Engineer: The target is the ribosomal silencing factor RsfS: MEVVEIAKIAQQALEDKMGEDIKVLDLKGISNIADYFVIASGNNVNHLRAMADEVEQKLFKVGVKLHHSEGYSVATWILLDFGNILVHLFNKEQREFYSLDHLWGDAKNV

The starting design is a 76-residue minibinder: MTFEEQWENAKSPLGVLQHLKPKLVRKIKEAVVDRGEPLLKGDARFLQYLEDHIAGAKAAIPILRRAVRREKGLPN

Co-folded model of the target and the binder:
Amino acid sequence: MEVVEIAKIAQQALEDKMGEDIKVLDLKGISNIADYFVIASGNNVNHLRAMADEVEQKLFKVGVKLHHSEGYSVATWILLDFGNILVHLFNKEQREFYSLDHLWGDAKNV
Amino acid sequence: MTFEEQWENAKSPLGVLQHLKPKLVRKIKEAVVDRGEPLLKGDARFLQYLEDHIAGAKAAIPILRRAVRREKGLPN
Repeated sequence: MEVVEIAKIAQQALEDKMGEDIKVLDLKGISNIADYFVIASGNNVNHLRAMADEVEQKLFKVGVKLHHSEGYSVATWILLDFGNILVHLFNKEQREFYSLDHLWGDAKNV
Repeated sequence: MTFEEQWENAKSPLGVLQHLKPKLVRKIKEAVVDRGEPLLKGDARFLQYLEDHIAGAKAAIPILRRAVRREKGLPN
């Protein structure tokens, strides 16, 4: 399975849970952090946790294991590390504050 | 280390990121240090943004204080 297809599955999982402002950024040649960022906003702690759970569950069903997560409990910025893909789930204030999608703004949207 | 010293460490861009999202710092270090890859422009821009906006921004003080408190409470 191509890495971009994994990113699209994560995108679909976020859409299914009503994630907002979902972006998939192709970072190849721009960052050593990952091949793709998948970024979305959520409305509250419970919403962000549900989005994270759906992404992990859908990726697990296709054989993609979560390696590490950060911030699930506090749920203002949740990082899900799937290796070549990082999923970033923010509340709206933290989305604007860290501005990840602006900082890698020269990345191609997928 | 005193609370003031921990507070000042948390004010640096790398210090804030290491307390909040250590995996991002580790991925950059692994590429640059362990594999000898160049620091790519996107990663450099991200670190510069943190230095410009977090280390100097008073509005980030509550975030920085929470990061410092977490480091203080993590025994090793």

How does it sit on the target?

Analyst: It has no reliably predicted position there. All the structures and binding outcomes here are computed, not measured.

Engineer: Does F46I, in the binder's second helix, weaken binding?

Analyst: Yes, it is predicted to. The mutation trades an aromatic ring for a smaller, branched side chain. Neither version settles into a dependable pose, so there are no contacts to explain the drop. The starting design remains the current lead.

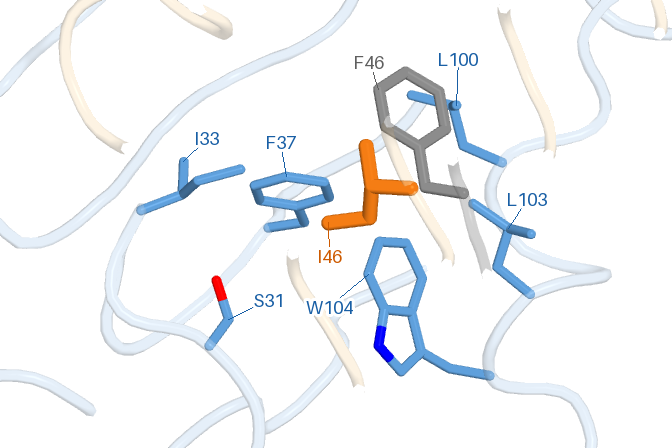
F46I is shown with the old side chain in gray, the new one in orange, and target residues including I33, F37, L103 and W104 in blue. The close-ups each come from a single predicted structure, whose polar contacts are dashed; the description keeps to bonds found in a majority of the models.

Engineer: Briefly, what does N9T in the first helix do for binding?

Analyst: It greatly improves predicted binding. The binder now takes a well-defined pose, with T9 against the target's T76. Threonine has a methyl group that asparagine lacks, and a less polar side chain may suit that spot, though this contact alone hardly explains so large a change. This variant becomes the current lead.

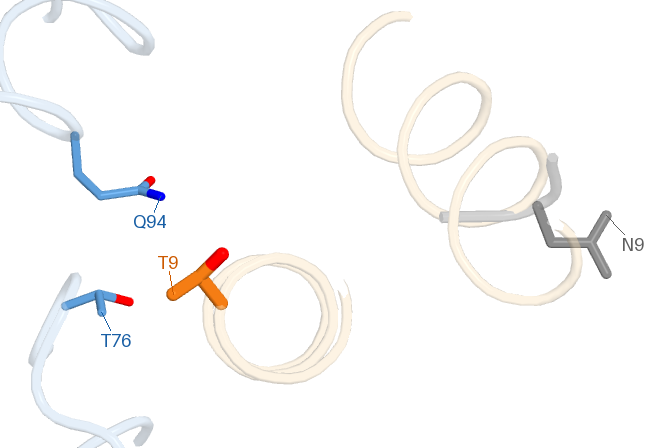
N9T is shown near target T76 and Q94, with the old binder laid onto the new pose.

Engineer: Does the P13I variant bind less well than the current lead?

Analyst: No, it is predicted to bind far better. In the first helix, P13 touches the target's Y98, while isoleucine keeps that contact and also reaches target W77 and Q94. Binder L20 gains contact with W77 too, although binder H53 leaves target F97. Isoleucine probably covers this aromatic patch more fully, and it restores a backbone NH that may steady the helix. The current lead now carries N9T and P13I.

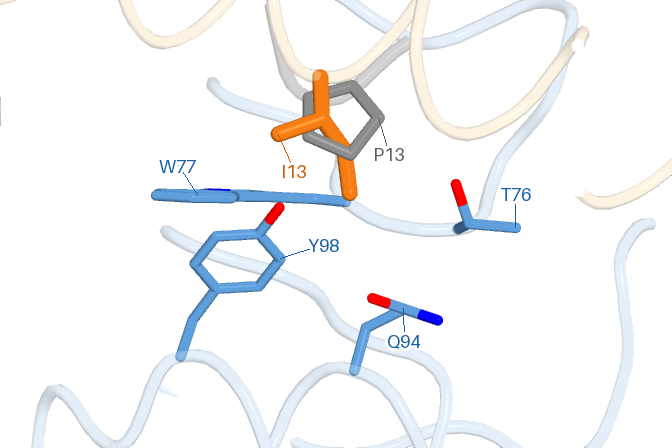
P13I is shown with target T76, W77, Q94 and Y98.

Engineer: Would you expect L40A, in the loop between the helices, to help the binder engage?

Analyst: No, predicted engagement seems unaffected. Leucine rests against the target's I30 and S31, whereas alanine only grazes I30 and N32. The leucine's bulk appears dispensable, but removing it brings no gain, so the mutation is not kept.

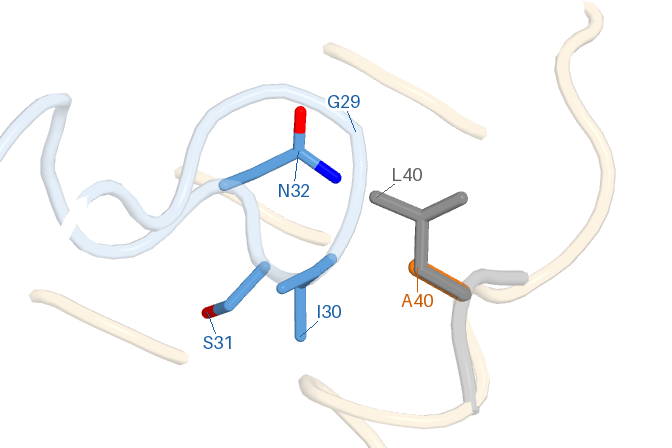
L40A is shown beside target G29, I30, S31 and N32.

Engineer: Does a polar residue there, L40Q, weaken binding?

Analyst: No, modelled binding looks unaffected. Glutamine lies against target G29 and I30 and hydrogen-bonds to the backbone of I30 and S31. Those bonds may only repay the cost of taking polar groups out of water. The current lead keeps its leucine.

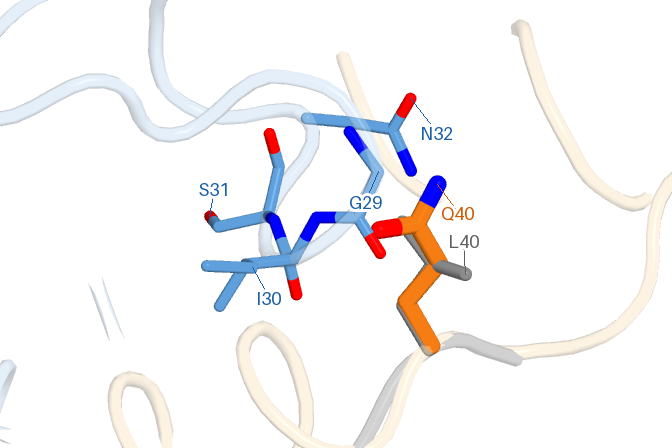
L40Q is shown with the target stretch from G29 to N32.

Engineer: In brief, what about G15A and binding?

Analyst: Essentially no predicted effect. Glycine and alanine both just brush the target's E70 from the first helix. Alanine generally favors a helix more than glycine does, but no benefit shows here, and G15 stays.

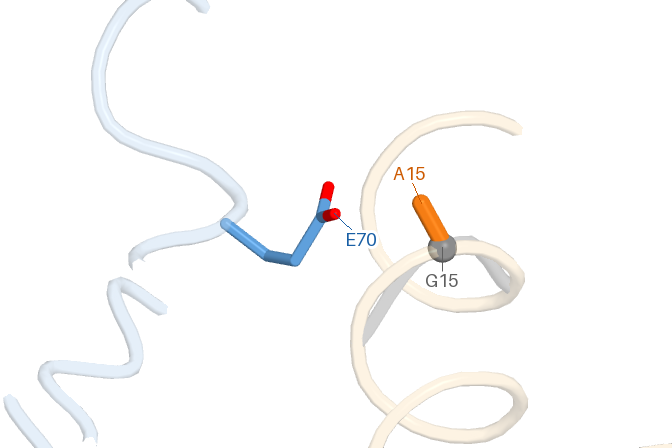
G15A is shown next to target E70.

Engineer: Does the T9M variant bind the target less well than the current lead?

Analyst: No, about as well in the prediction. Methionine keeps threonine's contact with target T76 and extends to Q94, while binder I13 loses its own contact with Q94. That looks like an even exchange, and it suggests threonine's hydroxyl is not essential. T9 is retained.

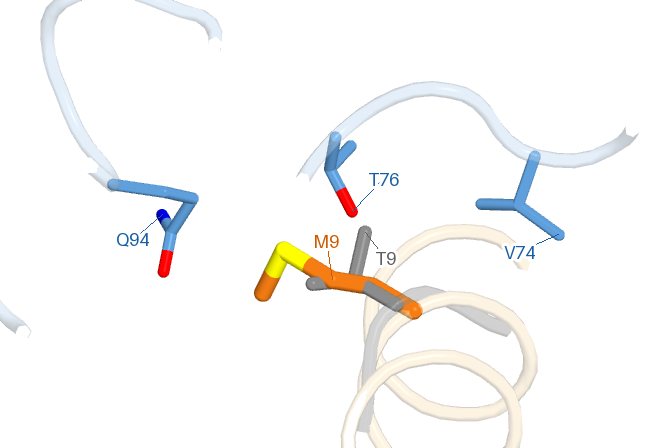
T9M is shown with target V74, T76 and Q94.

Engineer: Would you expect Y49M, in the second helix, to help?

Analyst: No, computed engagement is about the same. Tyrosine lies against target Y98, L100 and L103 and hydrogen-bonds to the backbone of Y98. Methionine keeps only the packing against Y98. Binder R45 also loses target W104 and its salt bridge to D106, and binder I13 loses target Q94, while binder H53 gains target F97. The contacts don't explain why those losses cost so little. The current lead is unchanged.

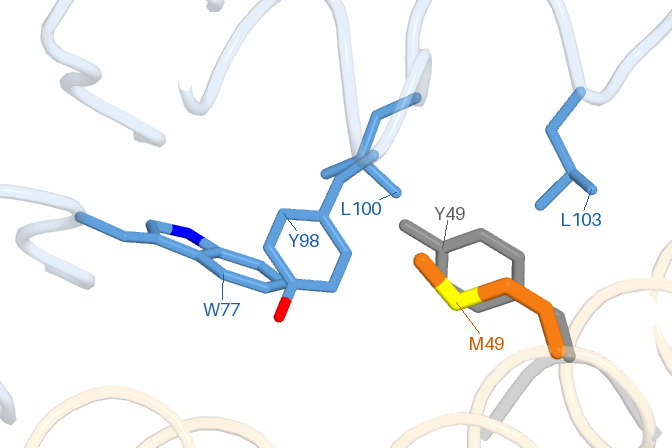
Y49M is shown among target W77, Y98, L100 and L103.

Engineer: Does G42F, early in the second helix, weaken binding?

Analyst: No, predicted binding holds level. Glycine makes a backbone-to-backbone hydrogen bond with target I30, whereas phenylalanine presses against target I30, W104 and D106. Binder F46 gains target L100, but binder L40 loses I30, and binder R45 loses W104 and the D106 salt bridge. The ring seems to take over surface its neighbors already cover. G42 stays.

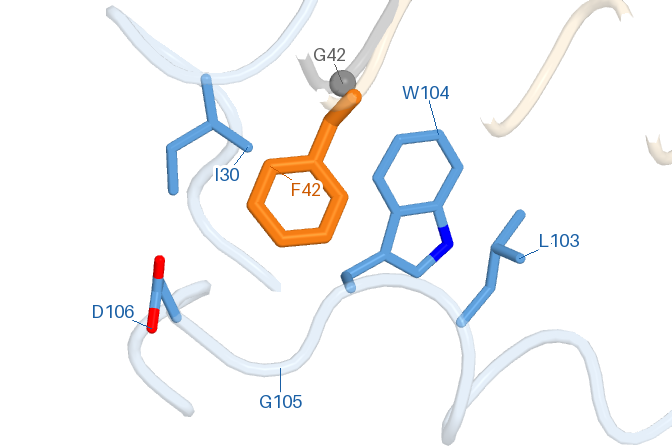
G42F is shown with target I30, L103, W104, G105 and D106.

Engineer: Briefly, how does F46Y affect binding?

Analyst: It has no real effect in the model. Both rings nestle against the target's I33, F37, L103 and W104. This hydrophobic patch apparently accommodates the added hydroxyl without offering it a hydrogen bond. The mutation is not carried forward.

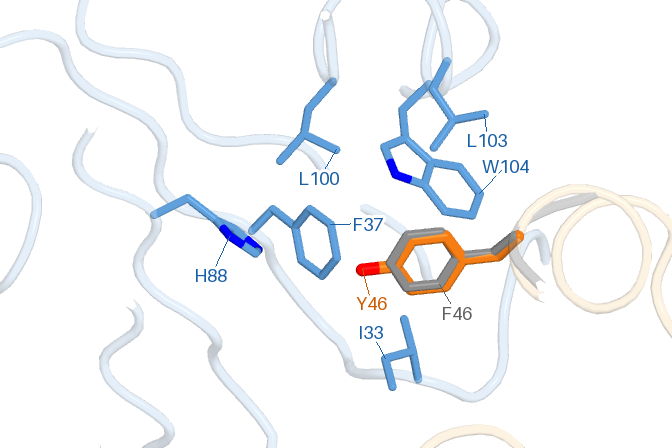
F46Y is shown among target I33, F37, H88, L100, L103 and W104.

Engineer: Does the F46V variant bind less well than the current lead?

Analyst: No, it is predicted to bind about as well. Valine keeps target L103 and W104 but falls short of I33 and F37. Binder K23 also loses I33, and binder R45 loses W104 and its hydrogen bond to the L103 backbone. So the ring seems optional in this design. The similar F46I does worse in the starting sequence, and the contacts don't explain the difference. F46 remains.

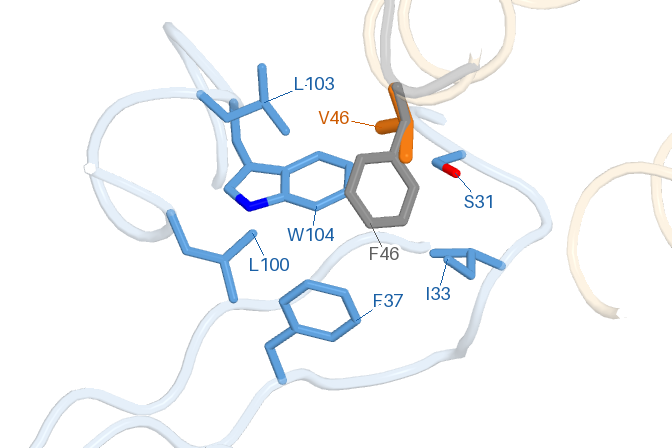
F46V is shown with target residues including I33, F37, L103 and W104.

Engineer: Would you expect a charge in the loop, L40E, to help engagement?

Analyst: No, it seems unaffected in the prediction. Glutamate keeps leucine's contact with target I30 and gives up S31. With alanine, glutamine and glutamate all tolerated, this position probably lies at the water-exposed rim of the interface. L40 stays.

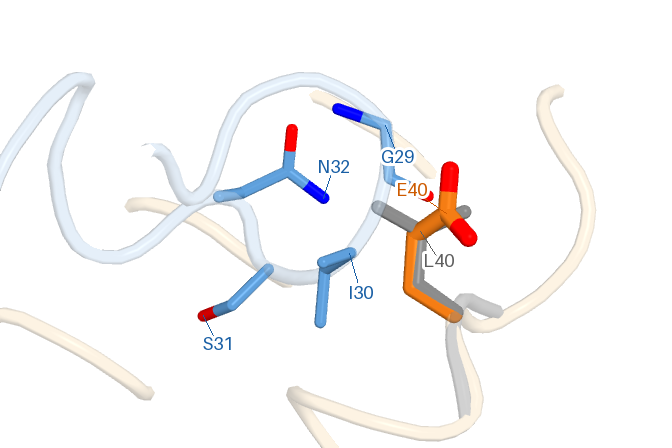
L40E is shown near target G29, I30, S31 and N32.

Engineer: Does L24V, in the first helix, weaken binding?

Analyst: No, computed binding looks unchanged. Valine is shorter than leucine but still meets the target's I33, preserving the hydrophobic contact. The current lead stands.

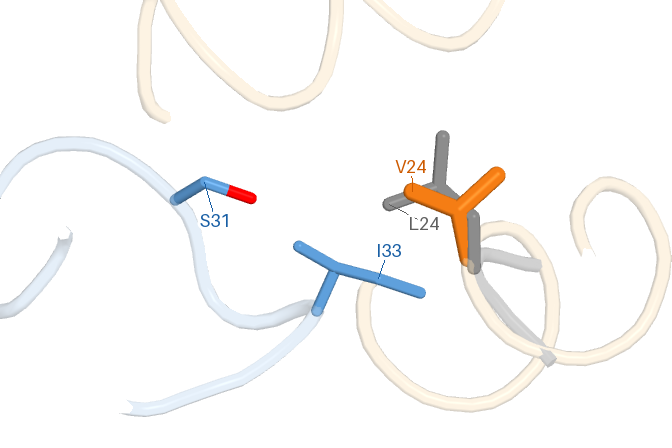
L24V is shown beside target S31 and I33.

Engineer: And in short, L24T?

Analyst: No appreciable effect is predicted. Threonine resembles valine with a hydroxyl in place of a methyl, and it only skims target I33, where leucine makes full contact. Close packing here therefore seems to contribute little. L24 is retained.

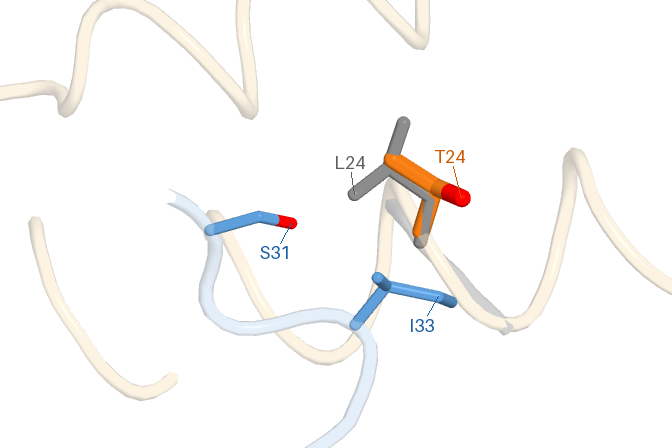
L24T is shown with target S31 and I33.

Engineer: Does the R65K variant bind less well?

Analyst: No, just as well, as modelled. At this position far along the second helix, neither arginine nor lysine makes a lasting contact with the target, and the positive charge is conserved. The mutation is not kept.

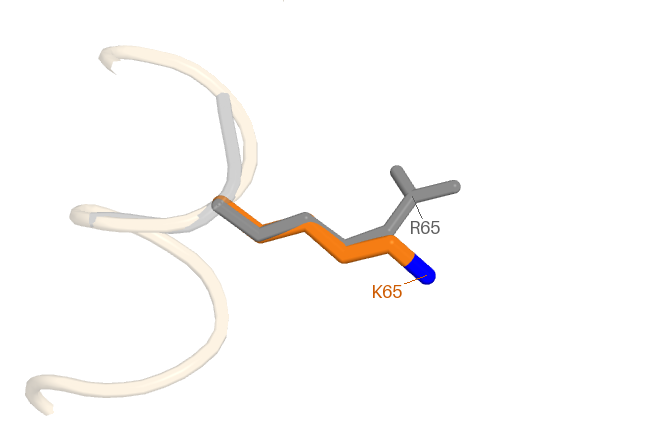
R65K is shown with no target residue close enough to be drawn.

Engineer: Would you expect V16A to help the binder engage?

Analyst: No, expected engagement is much the same. From the first helix, valine contacts target E70, W77 and L79. Alanine loses E70, and binder I13 slips off target Q94. Alanine still reaches the hydrophobic W77 and L79, which may be enough. V16 stays.

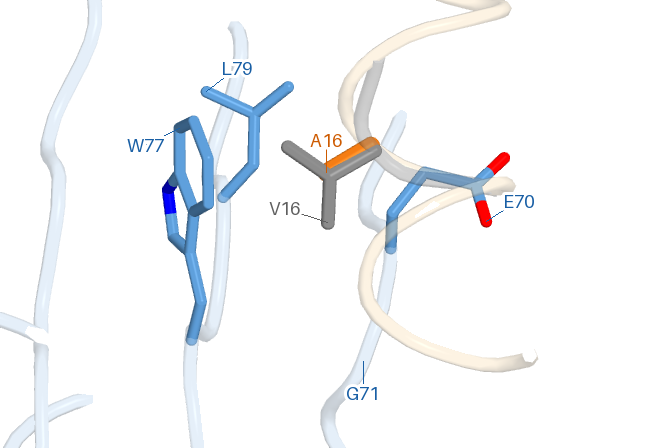
V16A is shown with target E70, G71, W77 and L79.

Engineer: Does H19P, in the same helix, weaken binding?

Analyst: No, predicted binding looks unaffected. Histidine sits against target H68 and L79 and hydrogen-bonds to D81, while proline touches target E70 instead. Binder L20 loses target W77, and binder K23 loses its packing against D81 and its hydrogen bond to the backbone of target G83. Binder L40 gains target G29. Proline also tends to disrupt helices, so the contacts leave this tolerance unexplained. The current lead keeps H19.

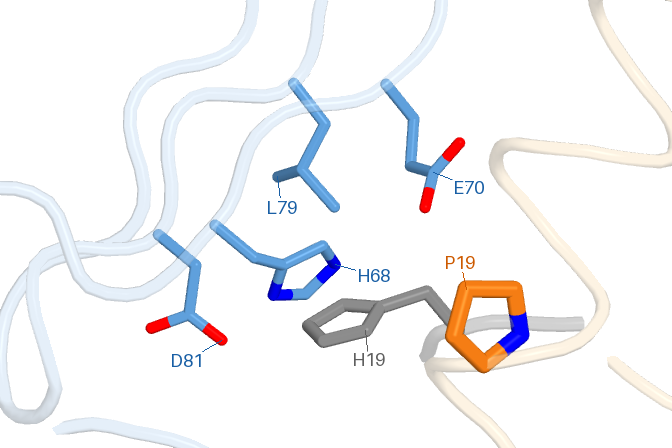
H19P is shown with target H68, E70, L79 and D81.

Engineer: Briefly, Y49W and binding?

Analyst: Little or no predicted effect. Tryptophan keeps tyrosine's contacts with target Y98, L100 and L103 and adds W77, but loses the hydrogen bond to the Y98 backbone. The wider ring may simply offset the lost bond. The mutation is not adopted.

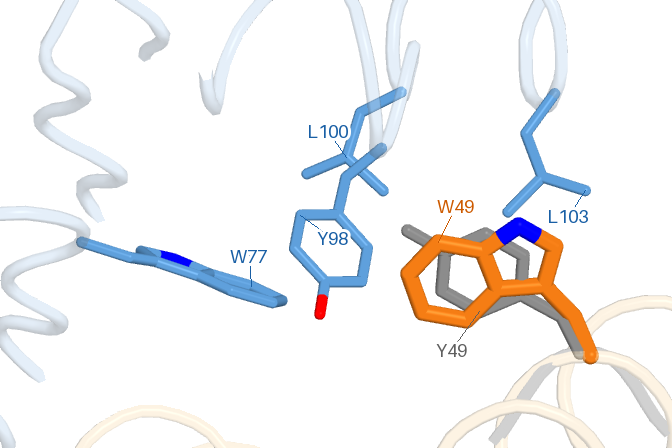
Y49W is shown among target W77, Y98, L100 and L103.

Engineer: Which design comes out best overall?

Analyst: The one carrying N9T and P13I, which has a confidently modelled interface and far better predicted binding than the start. Its sequence is: MTFEEQWETAKSILGVLQHLKPKLVRKIKEAVVDRGEPLLKGDARFLQYLEDHIAGAKAAIPILRRAVRREKGLPN

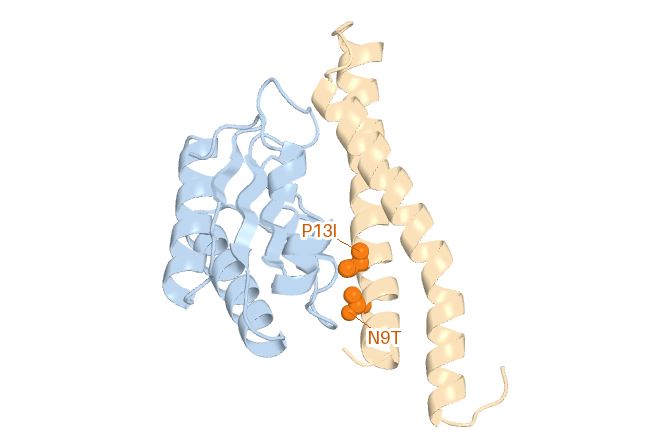
The whole final complex is shown with the target in pale blue, the binder in pale orange, and the side chains changed by N9T and P13I as orange spheres.

Engineer: What does this target want from a binder?

Analyst: The predictions favor a first helix that lays nonpolar side chains across the target's strands. The large gains come from threonine at binder position 9, against target T76, where methionine also serves, and isoleucine at 13, against target W77, Q94 and Y98. Binder V16, L17 and L20 extend the cover over W77. Beside them, binder H19 hydrogen-bonds to target D81, and binder K23 supplies a positive charge for a salt bridge with it.

On the second helix, the favored design has hydrophobic side chains at 46 and 49, together facing target I33, F37, Y98, L100, L103 and W104, though their size can vary. Polar contacts flank them: binder D43 hydrogen-bonds to target S31 and N32, and binder R45 forms an apparently dispensable salt bridge with target D106.

Binder positions 15, 16, 19, 24, 40, 42 and 65 tolerate the individual mutations tried without improving, so a new contact need not mean stronger predicted binding. The predictions argue against asparagine at 9 and proline at 13, and against isoleucine at 46, at least in the starting sequence.